# An antibody Fv against ribonuclease P protein component 2

The target is ribonuclease P protein component 2 from the DPANN group.

Target sequence: MKIKPMLPSLKEKKRYISFEIVSKEKFSADETAEAVNSSVLELLGTLETGKAGILFLKDKFQNNAGVVKTGHRYVDKVRTALALIKNIDNRDVVFRTRIVSGTLKKAINKFNEIKRTER

Starting Fv, with heavy chain (HC) and light chain (LC) each numbered sequentially: VH: QVQLVQSGPEVKKPGASVKVSCKASGYTSTTRIISWVRQAPGQGLEWLGWILRRFGATNYAQKFQGRVTMTTDTSTSTASMELRSLRSDDTAVYYCARTIPQLQGIGPLGIKYYSDPWGQGTLVTVSS VL: DIQMTQSPVSLSASVGDRVTITCRASQSIGNGLNWYQQKPGRAPKLLIYYASNLQTGGPSRFSGRGSETEFSLTISSLQPEDFATYYCQQGTGNSSTFGQGTKLEIK

Here is the predicted structure of the unmutated complex.
């Protein structure tokens, strides 16, 4: 018999935040990652950032849309950090959350559906 | 083509303050994190701290806590470092550096960074 | 604070030599270790970030390795322009520290 190490409600779960950048400009994955990582650090500080398990998925970033992974308890804080980004290199931006999902596949699928309808 | 251009050399008396500025140009006029590092003559590199642009959040090395103030001005893409109550052992070249963070994982090791590029350095001489 | 210890403090070598500089952290820093090159009168220049990533435009003769507490920088075939001082940096968390530096001199 295996003994569970902790109650399920105490175990950290992951969430994927699908976002888009609303701007007339196109942004690179590198400059977007720098902006996102810096905004999270500014809002949460090093202690809370160290608990949040944040990862910007550079390889999923294209056409001003991307995904950030975080611990489920930090979704609202990370979404706030994204919303606080008002420019990248003096170019105005608005970050908009599309979907929050427990799986990367769902986050990416909503991203693809949006691209299809905007044609 | 990031460039960081620093203010010119300073000569100060003990007890005075000095303010060194660092202006970003090229495509990094919105550089979000600036670190400050100094190097006394013939010595190694010593980290003073960093400033995050948005709210002016700072992390200072313990050695400089209470004597250093870092600020940013986003309208001019300028970061500044002020060191107060100068002593002769504060004589050094002061560098600013653009600092790039990467967040990955849990704990303090999930926050890592490096600095590129660096400014040209500002010699501050403190002598009687 | 995490202390970074470089060795050797200085090193004499000839053009064409293979050179290895080491850096040890007082506690684990994962791969949060960077290497900088500094020539006299010049600002430091990023060479390797996150233990093993060569900065864009850097010479391929430079390589970095290691993790946790033990790291090394290797120059596979020393060139005249490589005579400089090399610093490792712990770049994790809310505070950073540098090694003491390794001065690489011509023999």
């Amino acid at each position: 018999m295996k003994i569970k190490p902790m109650l399920p409600s105490l175990k950290e779960k992951k969430r994927y935040i699908s976002f888009e950048i609303v701007s007339k400009e196109k942004f690179s994955a590198d400059e977007t990652a720098e902006a996102v990582n810096s905004s999270v650090l500014e809002l949460l500080g090093t202690l809370e950032t160290g608990k949040a398990g944040i990862l910007f998925l550079k390889d999923k970033f294209q056409n001003n849309a991307g995904v950030v992974k975080t611990g489920h308890r930090y979704v609202d804080k990370v979404r706030t950090a994204l919303a606080l980004i008002k420019n990248i290199d003096n170019r105005d931006v608005v970050f908009r959350t599309r979907i929050v999902s427990g799986t990367l596949k769902k986050a990416i699928n909503k991203f693809n559906e949006i691209k299809r309808t905007e044609r | 083509q990031v460039q960081l251009v620093q203010s010119g050399p300073e000569v100060k008396k003990p007890g005075a303050s000095v303010k060194v500025s660092c202006k970003a140009s090229g495509y990094t006029s919105t550089t979000r994190i600036i670190s400050w590092v100094r190097q006394a003559p013939g010595q190694g590199l010593e980290w003073l701290g960093w400033i995050l642009r948005r709210f002016g959040a700072t992390n200072y090395a313990q050695k400089f806590q209470g004597r250093v103030t870092m600020t940013t001005d986003t309208s001019t893409s300028t970061a500044s470092m002020e060191l107060r109550s100068l002593r002769s052992d504060d004589t050094a070249v002061y560098y600013c550096a653009r600092t790039i963070p990467q967040l990955q994982g849990i704990g303090p090791l999930g926050i890592k960074y490096y600095s590129d590029p660096w400014g040209q350095g500002t010699l501050v001489t403190v002598s009687s | 604070d995490i202390q970074m210890t470089q060795s050797p403090v200085s090193l004499s070598a000839s053009v064409g030599d293979r050179v290895t500089i080491t850096c040890r952290a007082s506690q684990s820093i994962g791969n949060g270790l960077n290497w900088y090159q500094q020539k006299p009168g010049r600002a430091p220049k990023l060479l390797i970030y996150y233990a093993s990533n060569l900065q864009t435009g850097g010479p391929s003769r430079f390589s970095g390795r290691g993790s946790e507490t033990e790291f090394s920088l290797t120059i596979s075939s020393l060139q005249p322009e490589d005579f400089a001082t090399y610093y490792c940096q712990q770049g994790t968390g809310n505070s950073s520290t540098f090694g003491q530096g390794t001065k690489l001199e011509i023999k």

All structures and binding outcomes here are computed predictions, and none has been measured in an assay.

## CDR-H2 and its neighbouring loops

Round 1 makes HC Y27N and HC G105N, and the variant is predicted to bind far worse than the starting design, which remains the current lead. HC Y27 originally grazes target D89, while HC G105 lies lightly against target G50, G53 and I54. The variant cannot be placed reliably on the target, so contacts offer no explanation. CDR-H3 may need the flexibility of glycine, but either substitution could be responsible.

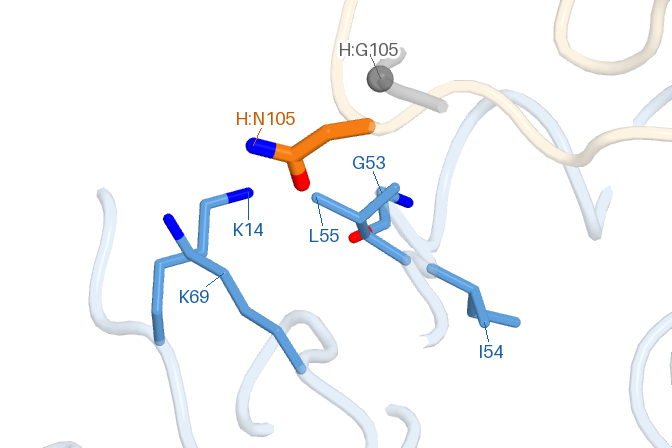
HC G105N near target G53, I54 and L55, with the old side chain in gray, the new one in orange and target residues in blue. These views use one predicted model apiece and draw its polar contacts as dashes; the description keeps to bonds found in a majority of the models.

Round 2 combines HC T30H, L52V and R54G. With these in place, modelled binding is weaker than for the current lead. HC H30 loses threonine's faint contact with the target's N87–N90 loop, and the shorter HC V52 reaches target E42 but no longer L41. HC G54 gives up arginine's packing and hydrogen bonds with target E42 and L84, and the salt bridge from HC R32 to target E42 also goes. Thinner coverage of this patch is a plausible cause.

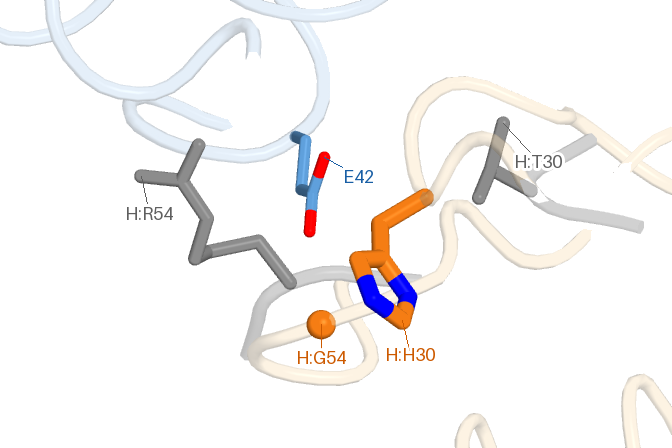
HC T30H and R54G with target E42, the old binder laid onto the new pose.

Round 3 introduces HC R54N and T99S, giving an improved predicted affinity, and both are carried forward. HC N54 makes no lasting target contact in place of arginine's, and HC position 99 makes none before or after. HC P101 also parts from target L41, and HC Q104 loses its backbone hydrogen bond to target I54. These losses do not explain the gain.

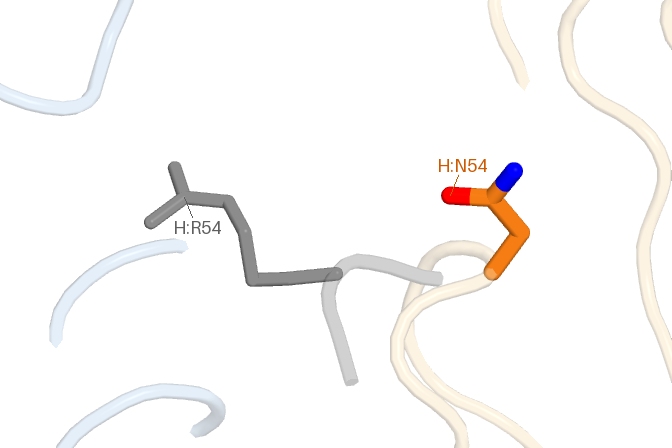
HC R54N, with the old binder laid onto the new pose and no target residue close enough to draw.

Round 4 tests HC L52Y, which is computed to perform better than the current lead and replaces it. Like leucine, tyrosine rests against target L41 and E42. The differences lie around it: the backbones of HC G56 and A57 now hydrogen-bond to target E42, and HC I33 meets target S38, although HC I106 eases away from target K51. The broad ring may seat CDR-H2 so that its backbone can engage the glutamate.

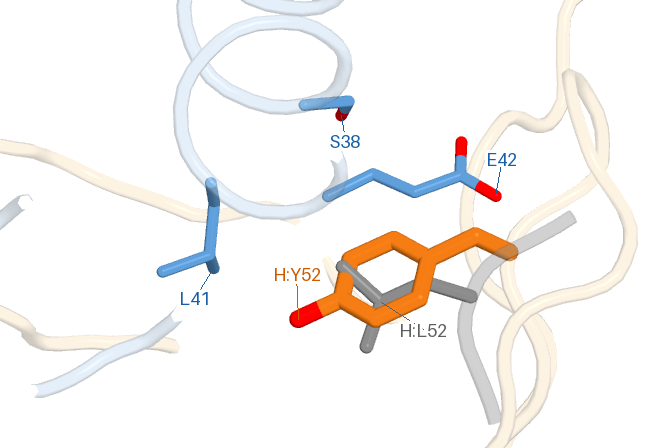
HC L52Y beside target S38, L41 and E42.

## CDR-H3 along the target's E34–G53 stretch

Round 5 makes HC R98H, whose affinity is estimated to be close to that of the current lead, so arginine stays. A salt bridge with target E34 becomes a hydrogen bond to the same residue. This suggests that a polar partner is enough for this glutamate, even without a full positive charge.

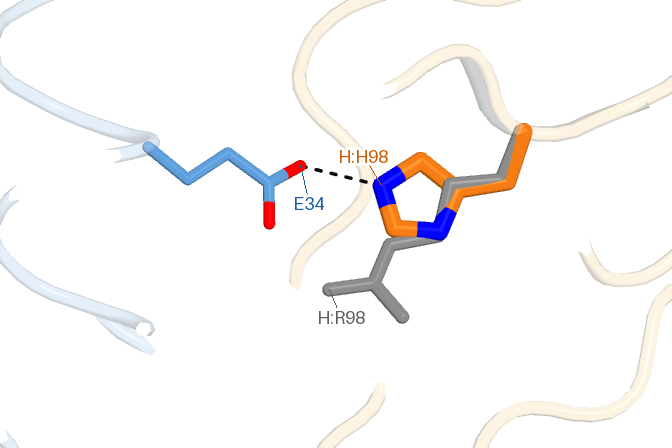
HC R98H beside target E34.

Round 6 brings together HC N54E, P101H and I111Y, and the variant is predicted to bind far worse. In the current lead, HC N54 just reaches target E42 and L84. HC P101 lies against target N37 and S38, with a backbone hydrogen bond to N37, and HC I111 covers target L41, T46 and T49. No dependable binding arrangement emerges for the variant. Larger rings could crowd the helical surface and the new glutamate could repel target E42, but these effects are not separated.

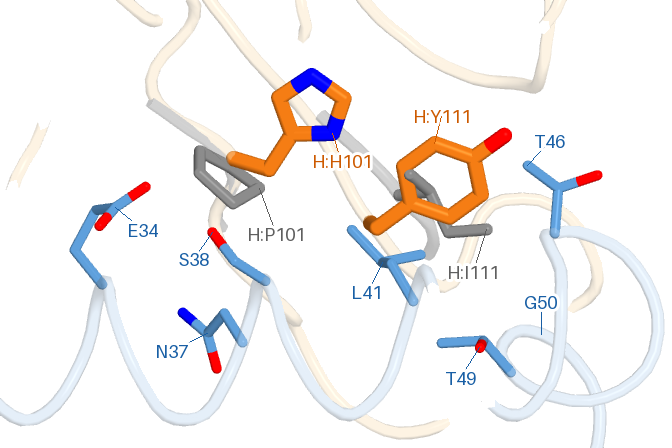
HC I111Y and P101H among target N37, S38, L41, T46 and T49.

Round 7 pairs HC I106P with LC N94D. With both in place, binding is expected to be weaker than for the current lead. HC I106 skims target G50, K51 and G53, whereas proline settles onto G53, and HC G105 gains a backbone hydrogen bond to target I54. LC D94 keeps asparagine's contact with target T46. The contacts show no obvious penalty, so the cost may lie in a stiffer loop or the added charge.

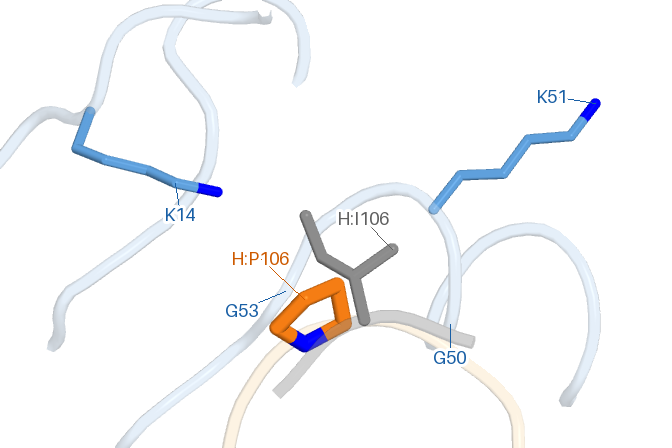
HC I106P near target G50, K51 and G53.

## CDR-H1 and CDR-H2 around target S38 and E42

Round 8 introduces HC R32S and Y52R, and predicted affinity is severely compromised. In the current lead, HC R32 stretches across target E34, A35 and S38 and hydrogen-bonds to the backbone of target N87, while HC Y52 covers target L41 and E42. The variant's placement is too uncertain to read. Serine lacks arginine's reach, and arginine may be a poor replacement for a ring against target L41, even with an acid next door.

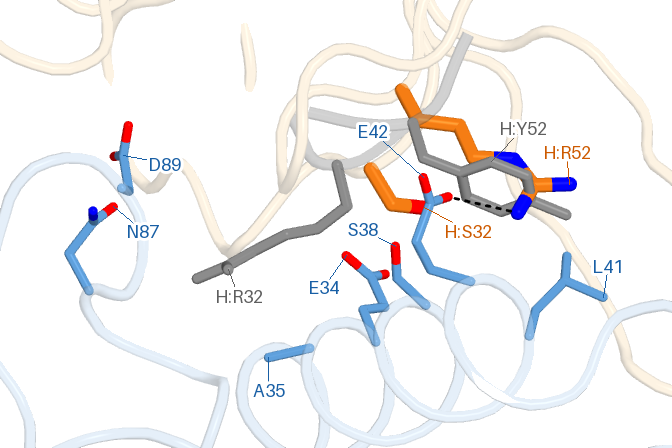
HC R32S and Y52R with target E34, A35, S38, L41, E42 and N87.

Round 9 restores a starting residue with HC N54R, and in the prediction it performs far worse than the current lead. Where asparagine makes only glancing contact, arginine again presses against target E42 and L84 and recovers its hydrogen bonds to them. HC G105 also gains a backbone bond to target I54. CDR-H1, however, loosens: HC T30 loses its packing with target D89, HC R32 its bond to target N87, and HC I33 its contact with target S38.

Arginine here seems to make its own contacts at the neighbouring loop's expense. This single substitution also supports HC R54N as a contributor in round 3.

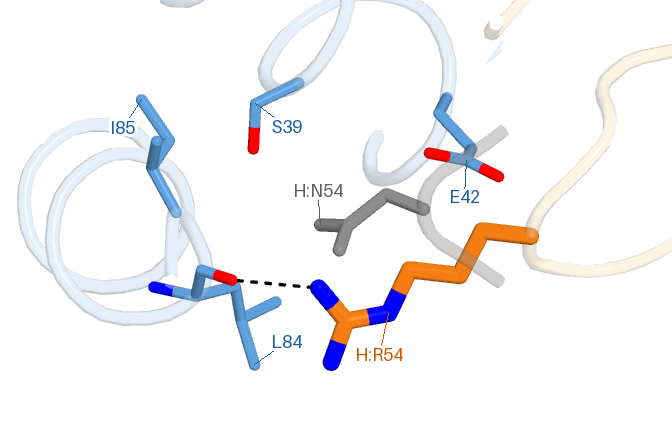
HC N54R among target S39, E42, L84 and I85.

Round 10 makes HC R32F, F55R and Q104K. Following these substitutions, modelled binding is enhanced, and all three enter the current lead. HC R55 keeps phenylalanine's packing with target E42 and L84 and its backbone bond to E42, while adding a salt bridge to E42 and a hydrogen bond to the backbone of target S39. Arginine suits such a site because its long stem can pack while its charged tip finds polar partners.

HC F32 only brushes target E34, losing arginine's wider contacts, and HC T30 slips from target D89. HC K104 lies against target L55, as glutamine does. HC F55R is the most visible explanation for the gain, but it is not tested alone.

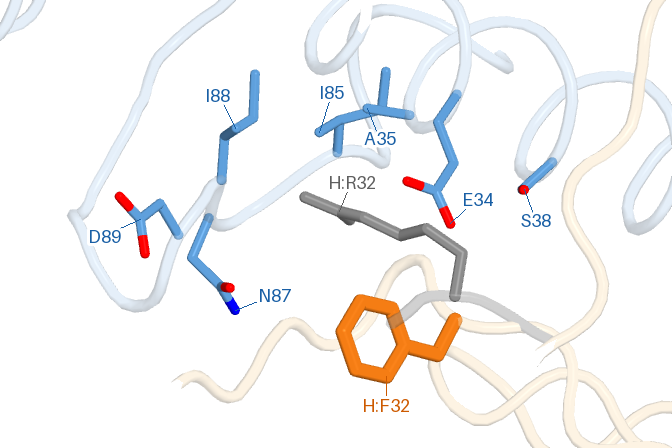
HC R32F near target E34, A35, S38 and N87.

## The CDR-H3 tip and the target's G53–L55 loop

Round 11 combines HC Y52F and K104D, and affinity is estimated to be lower than that of the current lead. HC F52 still covers target L41 and E42 and adds S38, whereas HC D104 trades lysine's packing with target L55 for a slight touch on I54 and L55. HC G107 loses its backbone bond to target G50 as HC G105 gains one to target I54. HC W50 and I111 gain contacts with target L41 and G50, respectively. The short, charged aspartate probably suits the target leucine less well than lysine's hydrocarbon stem, though the missing tyrosine hydroxyl may also matter.

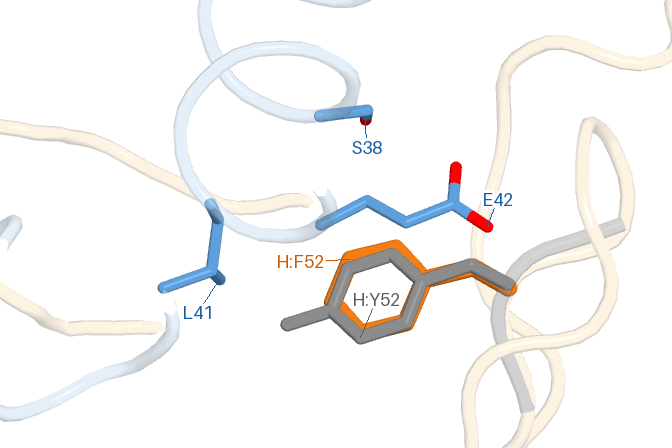
HC Y52F beside target S38, L41 and E42.

Round 12 applies HC F32R, K104D and I106P, and the variant is predicted to bind worse. HC R32 recovers its contacts with target E34, A35, S38 and N87, but HC I33 loses target S38. HC D104 again has little hold on target L55, while HC P106 sits on target G53 and HC G105 bonds to target I54. The two CDR-H3 substitutions could account for the decline, so it says little against arginine at HC position 32.

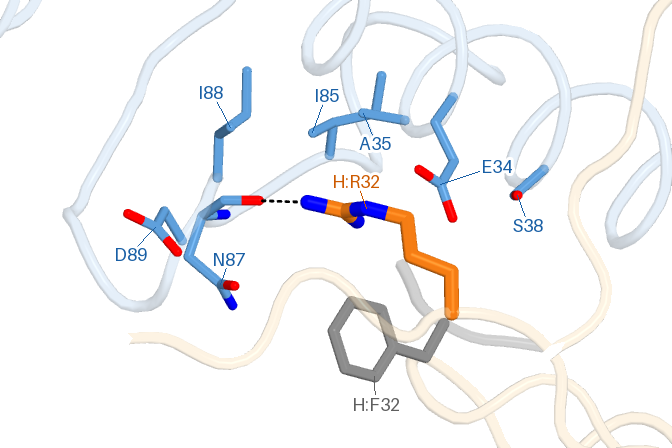
HC F32R near target E34, A35, S38 and N87.

Round 13 tests HC I106P alone. With it in place, computed binding is weaker than for the current lead. Isoleucine's loose contact with target G50 through G53 gives way to closer packing at G53, and the bond from HC G105 to target I54 reappears. However, HC I100 comes away from target E34, and HC K104 from target L55. Proline's constrained backbone may improve the local fit while pulling other parts of CDR-H3 out of position.

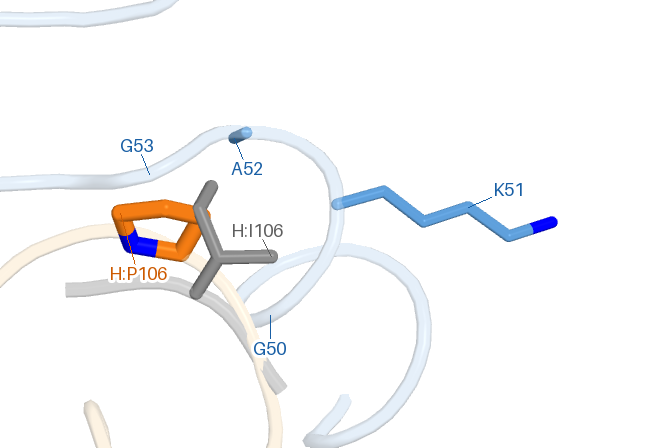
HC I106P beside target G50, K51 and G53.

## CDR-H2 and CDR-H3 around target L41

Round 14 introduces HC Y52L, R55N and Q102L, giving a greatly reduced predicted affinity. It removes the ring over target L41 and E42 and the arginine that pairs with E42, and it puts a nonpolar side chain where HC Q102 lightly meets target N37. The modelled complex is too uncertain to show new contacts. Weaker anchoring by CDR-H2 would fit rounds 4 and 10, but HC Q102L may contribute.

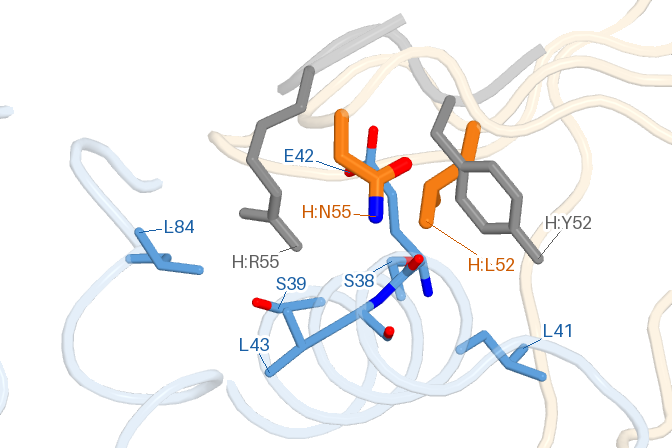
HC R55N and Y52L with target S39, L41, E42 and L84, the variant laid onto the earlier design's pose.

Round 15 pairs HC N54D with HC L103W, and the variant is expected to perform far worse than the current lead. Replacing the lightly touching asparagine, HC D54 puts a negative charge close to target E42. HC L103 nestles among target N37, V40, L41, T49 and I54, whereas tryptophan loses V40 and I54 and picks up S38.

The binder shifts, with HC W50, HC I111 and LC G93 making new interactions at target T46. HC I33 leaves target S38, and the salt bridges from HC R55 to target E42 and from HC R98 to target E34 break. Charge repulsion and an oversized ring are both plausible causes.

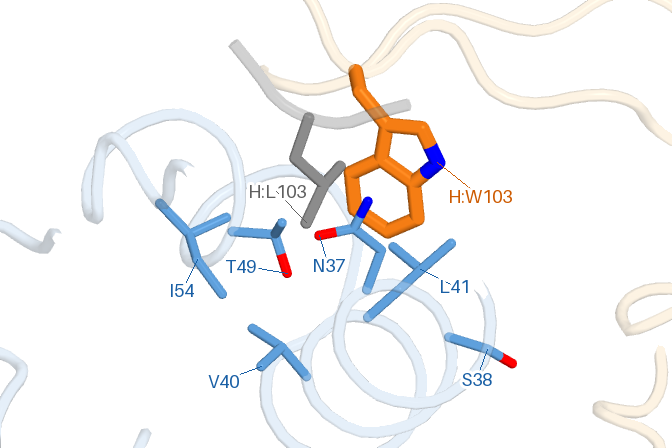
HC L103W among target N37, S38, V40, L41, T49 and I54.

## The interface as a whole

The best design is the lead from round 10, carrying HC R32F, L52Y, R54N, F55R, T99S and Q104K with an unchanged LC. It is predicted to bind far better than the starting design, and its interface is modelled with confidence.

Final sequence: VH: QVQLVQSGPEVKKPGASVKVSCKASGYTSTTFIISWVRQAPGQGLEWLGWIYRNRGATNYAQKFQGRVTMTTDTSTSTASMELRSLRSDDTAVYYCARSIPQLKGIGPLGIKYYSDPWGQGTLVTVSS VL: DIQMTQSPVSLSASVGDRVTITCRASQSIGNGLNWYQQKPGRAPKLLIYYASNLQTGGPSRFSGRGSETEFSLTISSLQPEDFATYYCQQGTGNSSTFGQGTKLEIK

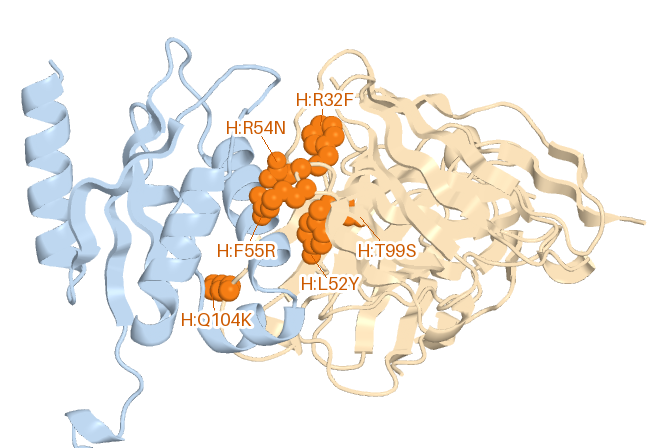
The whole final complex, with the target in pale blue, the binder in pale orange and side chains that differ from the start as orange spheres.

The predictions favor a binder that surrounds target L41 and E42 with CDR-H2. Tyrosine at HC 52 outperforms leucine, and asparagine at HC 54 far outperforms arginine, each in a direct comparison. Arginine at HC 55, supported only in combination, joins the backbones of HC G56 and A57 in holding target E42.

In CDR-H3, the favored design keeps proline at HC 101 and aliphatic side chains at HC 103 and 111, against target L41 and its neighbours. Target E34 accepts arginine or histidine at HC 98, and target L55 appears to prefer a long side chain at HC 104. CDR-H1 supports the interface at target A35, S38 and the N87–N90 loop, while LC N94 rests on target T46.

The predictions argue most directly against arginine at HC 54 and proline at HC 106, both of which gain local contacts while losing others further away. On the weaker evidence of combined substitutions, they also favor avoiding acids at HC 54 and 104, bulky aromatic rings at HC 101, 103 and 111, and replacement of the glycine at HC 105.